The target is a family 2 glycosyl transferase from Micromonosporaceae, or possibly one domain of it. The site lies mainly on helices near its C terminus, where arginines surround aliphatic and tryptophan side chains.

Target sequence: MVTRERPRPLRRRPTVSVVVPCYNYGRYLPACVQSILTQEGVDVDVLIVDDASPDGSAEVARTIAVDPRVQVIEHVVNQGHLATYNEGLAKATGDYLVLLSADDLLTPGSLARATALLEAHPEVGFVYGFSAAFNDRTPTPRTRATSWTIWTGAAWLRENCERATNPVSTPEVVMRASVMHDLKGYDSRVPHAADFLLWLRAAARAHVGRVNGVDQAFYRVHGANMHVQEFGGMIRDITERNAVFEILFTEEGDRVEPVRHLHTAARAALARTALSLACRAYELNDGGDELPERLADLAESIDAEARGSRLWRRYERNVRRGRRPERPPRLRRLADRVDRRVRWGWWRWRGIRV

Starting 89-residue minibinder: MDFDADDFFKKDFEEFLAFVVKEIDIIVYAFRNGDDDPDDLEDVLDFMFFDYDDGFFFYFYYDFDDGVIYFFIYYGGFYFYYEYDIEKD

Predicted structure:
Amino acid sequence: MVTRERPRPLRRRPTVSVVVPCYNYGRYLPACVQSILTQEGVDVDVLIVDDASPDGSAEVARTIAVDPRVQVIEHVVNQGHLATYNEGLAKATGDYLVLLSADDLLTPGSLARATALLEAHPEVGFVYGFSAAFNDRTPTPRTRATSWTIWTGAAWLRENCERATNPVSTPEVVMRASVMHDLKGYDSRVPHAADFLLWLRAAARAHVGRVNGVDQAFYRVHGANMHVQEFGGMIRDITERNAVFEILFTEEGDRVEPVRHLHTAARAALARTALSLACRAYELNDGGDELPERLADLAESIDAEARGSRLWRRYERNVRRGRRPERPPRLRRLADRVDRRVRWGWWRWRGIRV
Amino acid sequence: MDFDADDFFKKDFEEFLAFVVKEIDIIVYAFRNGDDDPDDLEDVLDFMFFDYDDGFFFYFYYDFDDGVIYFFIYYGGFYFYYEYDIEKD
């Protein structure tokens, strides 16, 4: 079931613990923590967990910790991002929890907007909105909620089984502490999709809320995170998303029974994703020579019925025809870009990806 | 008709629809100002079909004889219809 409501004001001052994992991003810490400490309507505390940064990040964190709402944990040796997240989340004591990377920011009023929904709806386990990209300067964020969406856990799980694409960015999330503690944090078996698994497992236990019409966080775009590996990254992404659903349906028992029949749909959605990328590589003269074959192999490994699909026949037609590098696909490439932008707009509006 | 779109989605949906129309105008402009093959247009229209589950879809139809792109946006039991005459400025 999905309901939509007018936003209501926050009626008390809940406590929010913000965990800030940090590795080599000390230069961004002051702005990150400032964005937390200036949140109005809630009582915040900040736990910075420095994962043995080789630069001066730990010193920056100690300087910030002169504020009594800020604490610092320093690792002696690097323990990796998920262990760092889970340590901070396990020590957090607020009513609600946030994980905010040291290079990201909260928008003005984001915690009050999210906790207003959580306070009004005790059955909601976490709330999200939207996250806006920036590099040097933040754009003007949307800060006036237009509505709330509440999904039952089963309804939110259904959307994500049918699409198999994570609609949520971590910095925009406020989670009820009891839900996070019951889940015991992030799962290291899917290190690049650990967030997706966390959201799905939370939805197996509670309802999901969204504050519509707002940017809840900013995520920083750098050269490093702009250089996603097209070949290895696509294969890894789809492989980990498949593992997310295998873990979900193996381990959550009766919590996922209302949607168990949709595990087949999730596999089919991932296979279609892999095959669509394989077809696109041929049709746009894009990617490496081996990528389409590996994507088609992945599709078949995920969904035994993939070979019988219309998309498989399209893939076979593309293999037979071959690439046409001497004929640039100018209009097709533009159309692909427009398609991605329309999907982005739909996601921004609805809070569910396609 | 059970979907309550008017009270909940009016402003957000109108903003999303305006965004979609602007993105489509980019395709129309590129086609009007290019030397593109009609076969490439057919391929583009097939590629541009946007079928999003949840009672929302968006697709093109190109009438080669008329020189007109027709597109449809369907949502919640309502549809929106637009046409662009490629041969007109």

All structures and binding outcomes here are computed predictions, not measurements. Substitutions are made in the best binder so far, called the reference, and judged against it.

## Design 1

It would seem that Phe8→Glu leaves predicted affinity lower. Binder Phe8, in helix 1, has no stable target contact, and the variant cannot be placed reliably, so contacts do not explain the loss. The starting binder remains the reference.

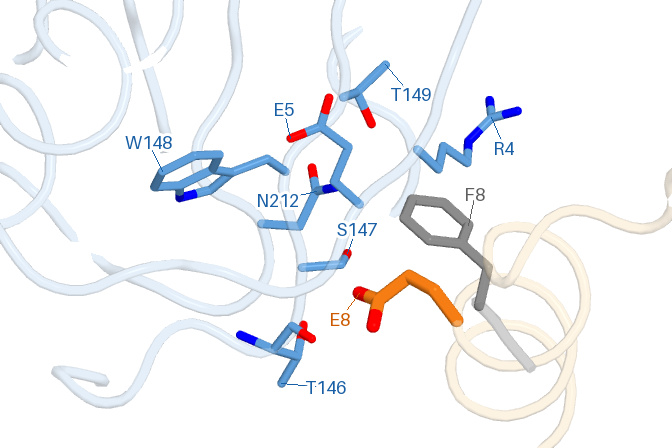
Phe8→Glu overlaid on the reference pose near target Arg4, Thr146 and Trp148, with the old side chain gray, the new one orange and target residues blue. In every panel, a dashed line is a polar contact in that particular model; some don't hold up in repeat predictions, and the text doesn't count them.

## Design 2

The Phe16→Ile + Glu23→Lys change seems to hurt predicted binding greatly. In the reference's helix 1, Phe16 rests against target Gly345, Trp346 and Trp349, while Glu23 forms a salt bridge with target Arg341. The variant's pose is uncertain, but lost aromatic surface and charge reversal could both contribute. Neither substitution is kept.

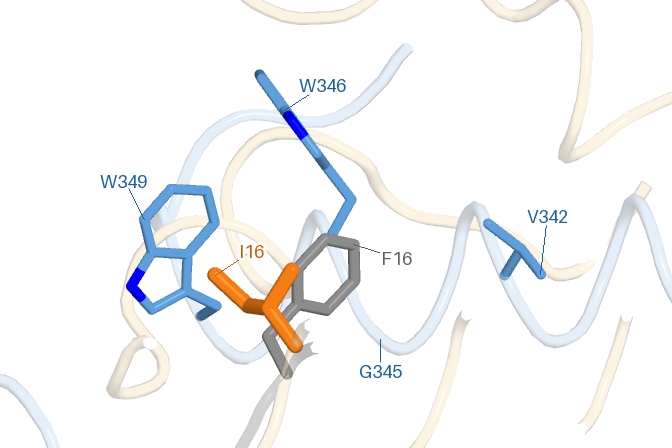
Phe16→Ile overlaid on the reference pose, with target Gly345, Trp346 and Trp349.

## Design 3

For Glu23→Lys + Phe58→Tyr, the computed effect is strongly unfavorable. Binder Phe58, in strand 1, makes no lasting target contact, so suspicion falls on the lysine, which would face the like charge of target Arg341. No dependable pose is available to support this inference, and the pair is dropped.

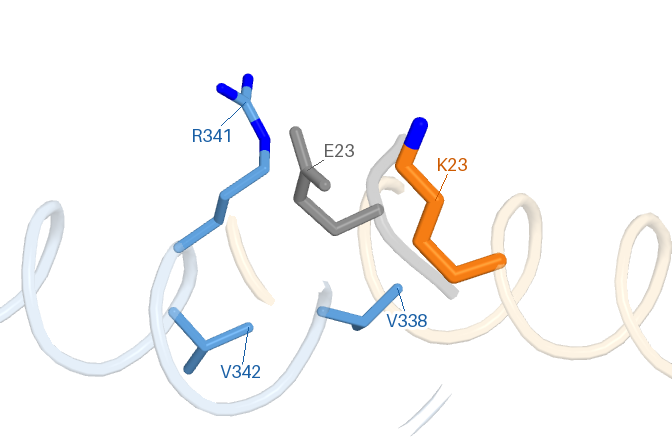
Glu23→Lys overlaid on the reference pose, with target Val338, Arg341 and Val342.

## Design 4

Glu23→Leu appears to leave predicted affinity far lower. Binder Glu23 lies against target Arg341 and Val342. Leucine could offer nonpolar contact there but cannot form the salt bridge. Although the variant's placement is unresolved, this lone substitution suggests that losing the carboxylate is costly even without charge reversal. Glutamate stays.

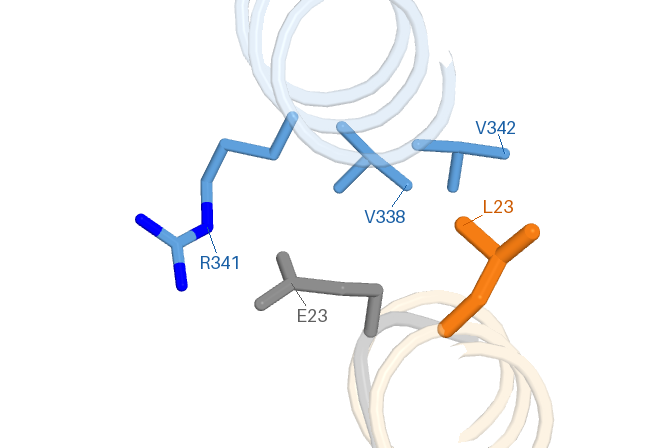
Glu23→Leu overlaid on the reference pose, with target Val338, Arg341 and Val342.

## Design 5

Phe9→Asp + Ile26→Trp seems to hurt modelled binding. Binder Phe9 contacts target Arg4, Trp349 and Arg350, and binder Ile26 meets target Leu334. Aspartate may forfeit ring packing, and tryptophan may crowd its neighbors, but the pose is doubtful and the effects cannot be separated. The reference is unchanged.

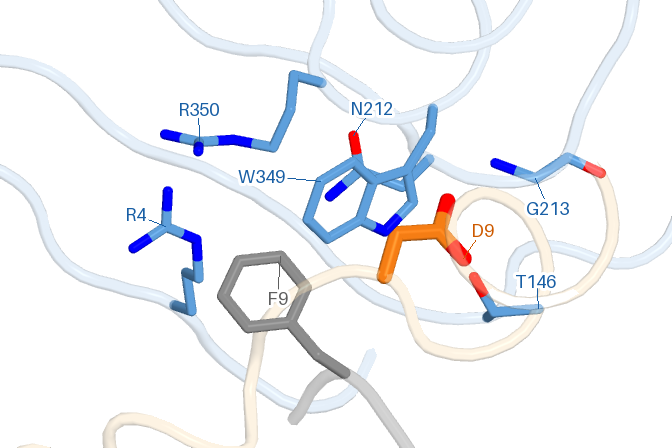
Phe9→Asp overlaid on the reference pose, with target Arg4, Trp349 and Arg350.

## Design 6

The predicted effect of Glu23→Ile + Ala30→Leu is highly unfavorable. Isoleucine cannot pair with the charge of target Arg341, while leucine adds bulk where binder Ala30 only grazes target Leu331 and Leu334. No reliable arrangement emerges, and the missing salt bridge alone might account for the decline. Both are discarded.

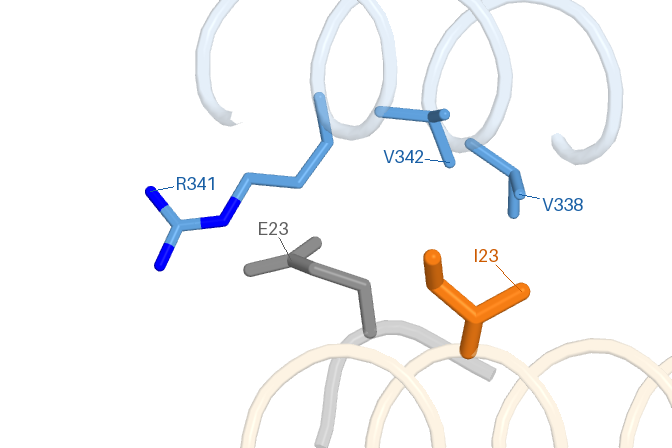
Glu23→Ile with target Val338, Arg341 and Val342.

## Design 7

It would seem that Phe8→Leu + Phe50→Asn leaves predicted affinity about where it was. Binder Leu8 brushes target Arg6. Binder loop position 50 trades packing against target Asp339 and Val342 for a backbone hydrogen bond with Arg310, and binder Asp12 loses target Thr146. These shifts may offset each other, and the reference stands.

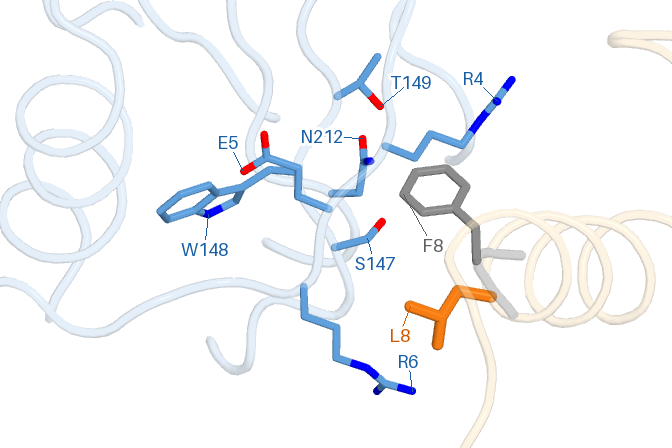
Phe8→Leu with target Arg4, Glu5, Arg6 and Trp148.

## Design 8

The Phe47→Asn + Tyr52→Phe change seems to help predicted binding greatly. Binder position 47, in helix 2, shifts from target Arg280 and Ala335 to Arg314. In the following loop, Phe52 keeps target Arg343, Trp346 and Val354 but loses Val342. Binder Leu41 now reaches target Leu331, and binder Phe49 gains packing and a backbone hydrogen bond with target Asp339.

A smaller residue at 47, or removal of the hydroxyl at 52, may let this segment settle better, though neither can be credited alone. This design becomes the reference.

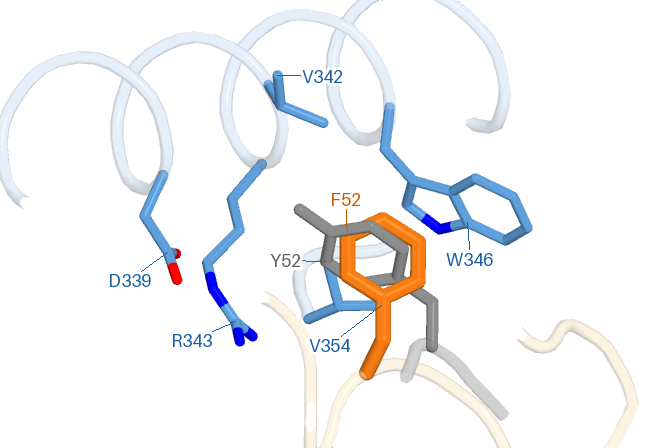
Tyr52→Phe with target Val342, Arg343, Trp346 and Val354.

## Design 9

For Asp12→Glu, the computed effect is favorable. Binder Asp12 hydrogen-bonds to target Thr146, whereas Glu12 hydrogen-bonds to target Trp349 and lies against it. The extra methylene plausibly supplies reach while preserving charge. Elsewhere, binder Phe3 gains target Arg4 and Glu5, although binder Phe49 releases target Asp339. Glu12 is carried forward.

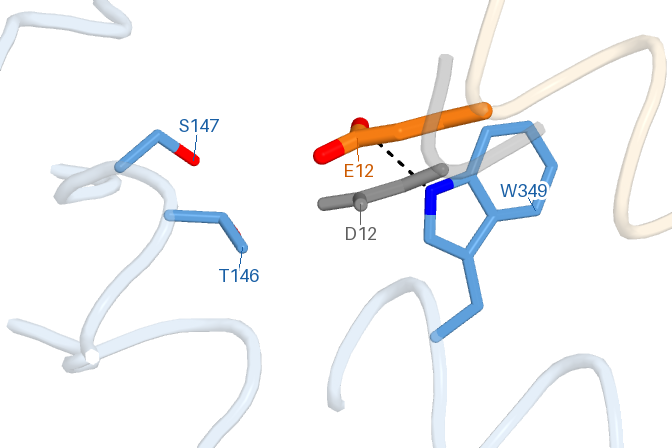
Asp12→Glu with target Thr146, Ser147 and Trp349.

## Design 10

Asp46→Arg + Phe52→Leu appears to leave modelled affinity essentially unchanged. Neither residue at binder position 46 engages the target consistently. Binder Leu52 retains target Trp346 and Val354, adding Arg343 and a backbone hydrogen bond with Arg163, while binder Phe50 loses its packing. An aromatic ring at 52 may thus be dispensable, but the pair is not adopted.

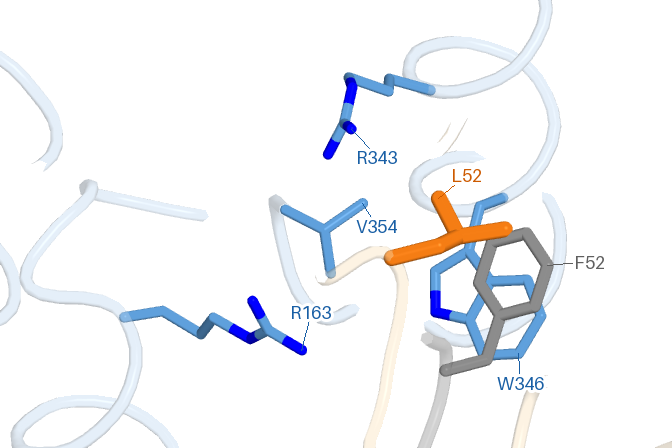
Phe52→Leu, with the earlier binder overlaid on the new pose, near target Arg163, Arg343, Trp346 and Val354.

## Design 11

Ala30→Val seems to hurt predicted binding. Binder Ala30 makes a backbone hydrogen bond with target Arg330, which valine exchanges for contact with Leu334. Binder Asp43 and Met48 also lose packing against target Arg332 and Ala335, respectively. The branched side chain may displace the helices from a close fit. Alanine is retained.

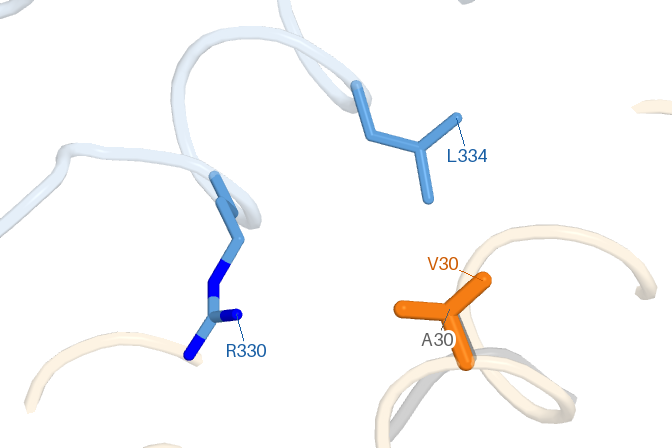
Ala30→Val with target Arg330 and Leu334.

## Design 12

The modelled effect of Ile26→Glu is strongly unfavorable. Binder Ile26 sits against target Leu334, which glutamate scarcely reaches. Despite the nearby target Arg337 and Arg341, this position apparently needs nonpolar contact more than another negative charge. The reference keeps isoleucine.

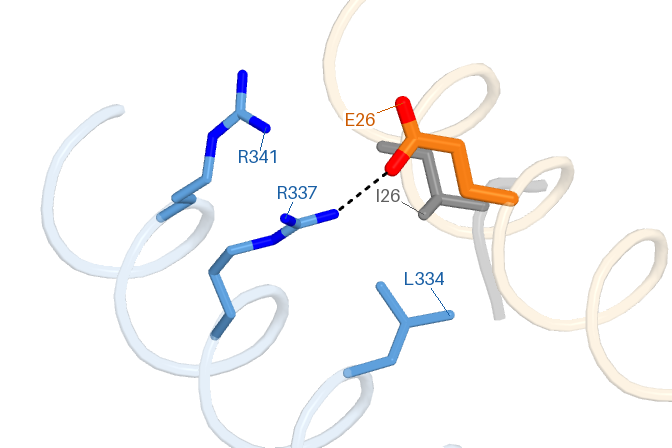
Ile26→Glu with target Leu334, Arg337 and Arg341.

## Design 13

It would seem that Phe8→Glu + Glu23→Leu leaves predicted affinity much lower. Binder Phe8 only skims target Thr146, whereas binder Glu23 still pairs with target Arg341. The variant cannot be positioned with confidence, but each substitution was unfavorable alone in the starting binder. Neither is kept.

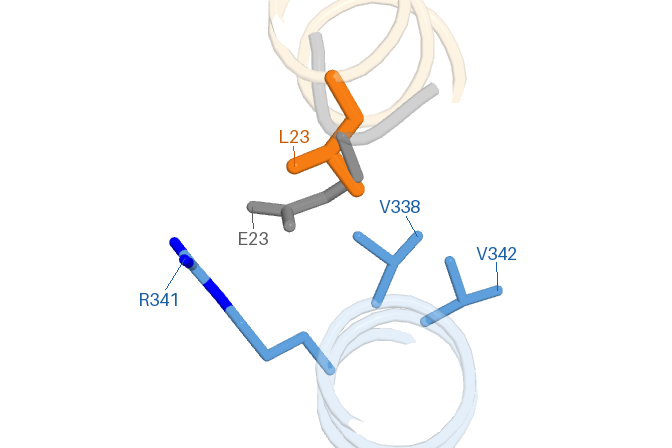
Glu23→Leu overlaid on the reference pose, with target Val338, Arg341 and Val342.

## Design 14

The Glu23→Leu + Asp46→Gln change seems to hurt computed binding severely. Binder Asp46 has no persistent target partner, so loss of the bridge to target Arg341 is the likelier cause, although the new pose is uncertain. The reference stands.

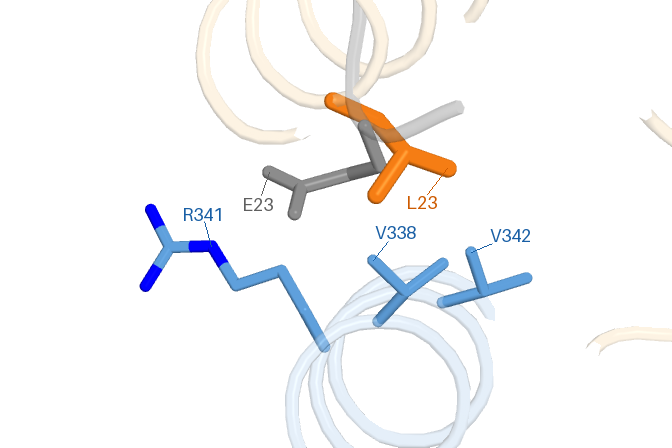
Glu23→Leu with target Val338, Arg341 and Val342.

## Design 15

For Leu17→Ala + Asp43→Glu, the predicted effect is favorable. Binder position 17 has no stable target contact before or after. In helix 2, Asp43 pairs with target Arg332, whereas the longer Glu43 pairs with target Arg321. Binder Glu12 gains a salt bridge to target Arg4, and binder Asp40 loses one to target Arg332. Better charge placement may explain the gain, though an indirect effect of Ala17 cannot be excluded. Both enter the reference.

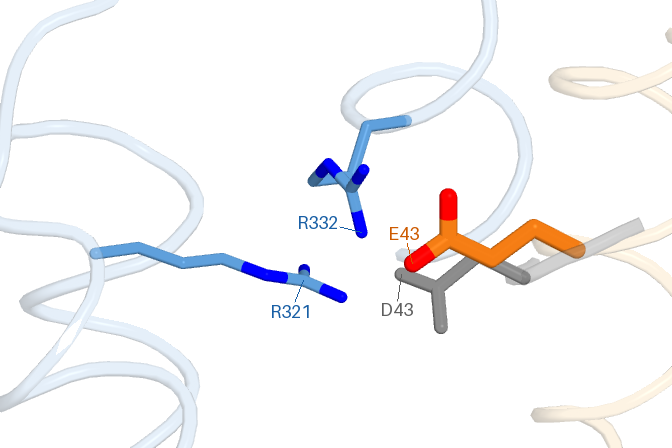
Asp43→Glu with target Arg321 and Arg332.

## Design 16

Phe3→Asp + Ala30→Thr appears to leave predicted affinity lower. Binder loop position 3 gives up target Glu5 and Arg6. Binder Thr30 preserves the backbone hydrogen bond with target Arg330 and adds contact with Leu334. Binder Asp4 gains a salt bridge to target Arg6, but binder Glu12 loses its bridge to target Arg4, and binder Phe19 leaves target Trp344 and Gly345. Either the missing ring or branching at 30 could be responsible, and both substitutions are dropped.

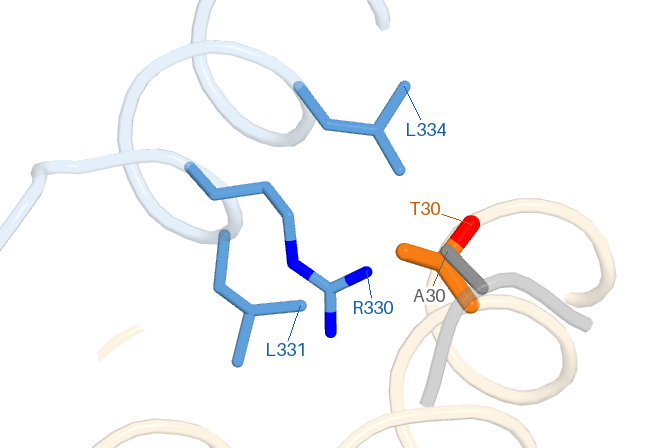
Ala30→Thr with target Arg330, Leu331 and Leu334.

## Final binder and site preferences

The best binder overall is design 15, carrying Asp12→Glu + Leu17→Ala + Asp43→Glu + Phe47→Asn + Tyr52→Phe. It is predicted to bind far better than the start, with a confidently modelled interface.

Final sequence: MDFDADDFFKKEFEEFAAFVVKEIDIIVYAFRNGDDDPDDLEEVLDNMFFDFDDGFFFYFYYDFDDGVIYFFIYYGGFYFYYEYDIEKD

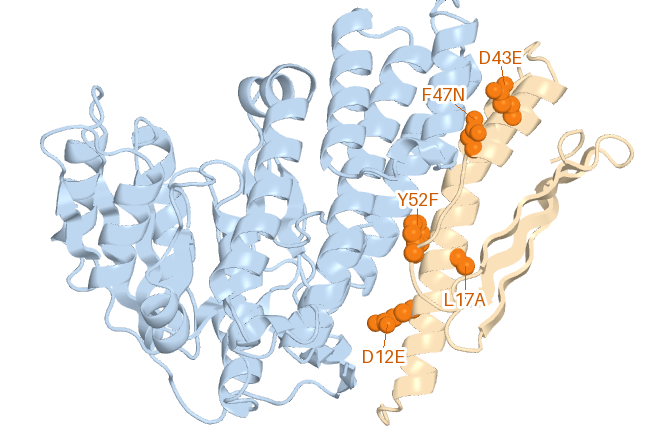
The final complex, with the target pale blue, the binder pale orange and side chains that differ from the start as orange spheres.

The predictions favor a hydrophobic binder face bordered by well-placed acids. Binder Phe9, Phe13, Phe16, Phe56 and Tyr75 cover the target's Trp346 and Trp349 patch, joined by position 52, where phenylalanine or perhaps leucine serves. Aliphatic binder Ile27, Val44 and Met48 cover the target helix from Leu331 to Val338. Many of these roles rest on modelled contacts alone.

Among the binder's acids, Glu23 opposite target Arg341 has the strongest support, since every design replacing it fares far worse. Glutamate is also preferred over aspartate at 12, while Glu43 and the small, polar Asn47 are supported only as members of paired substitutions.

The predictions disfavor removing the binder's negative charge at 23, placing glutamate at 8 or in place of the nonpolar Ile26, and enlarging Ala30. Less certainly, they also disfavor trading binder Phe3 or Phe9 for aspartate. Even on this arginine-rich site, an acid is expected to help where it reaches a partner without sacrificing hydrophobic packing.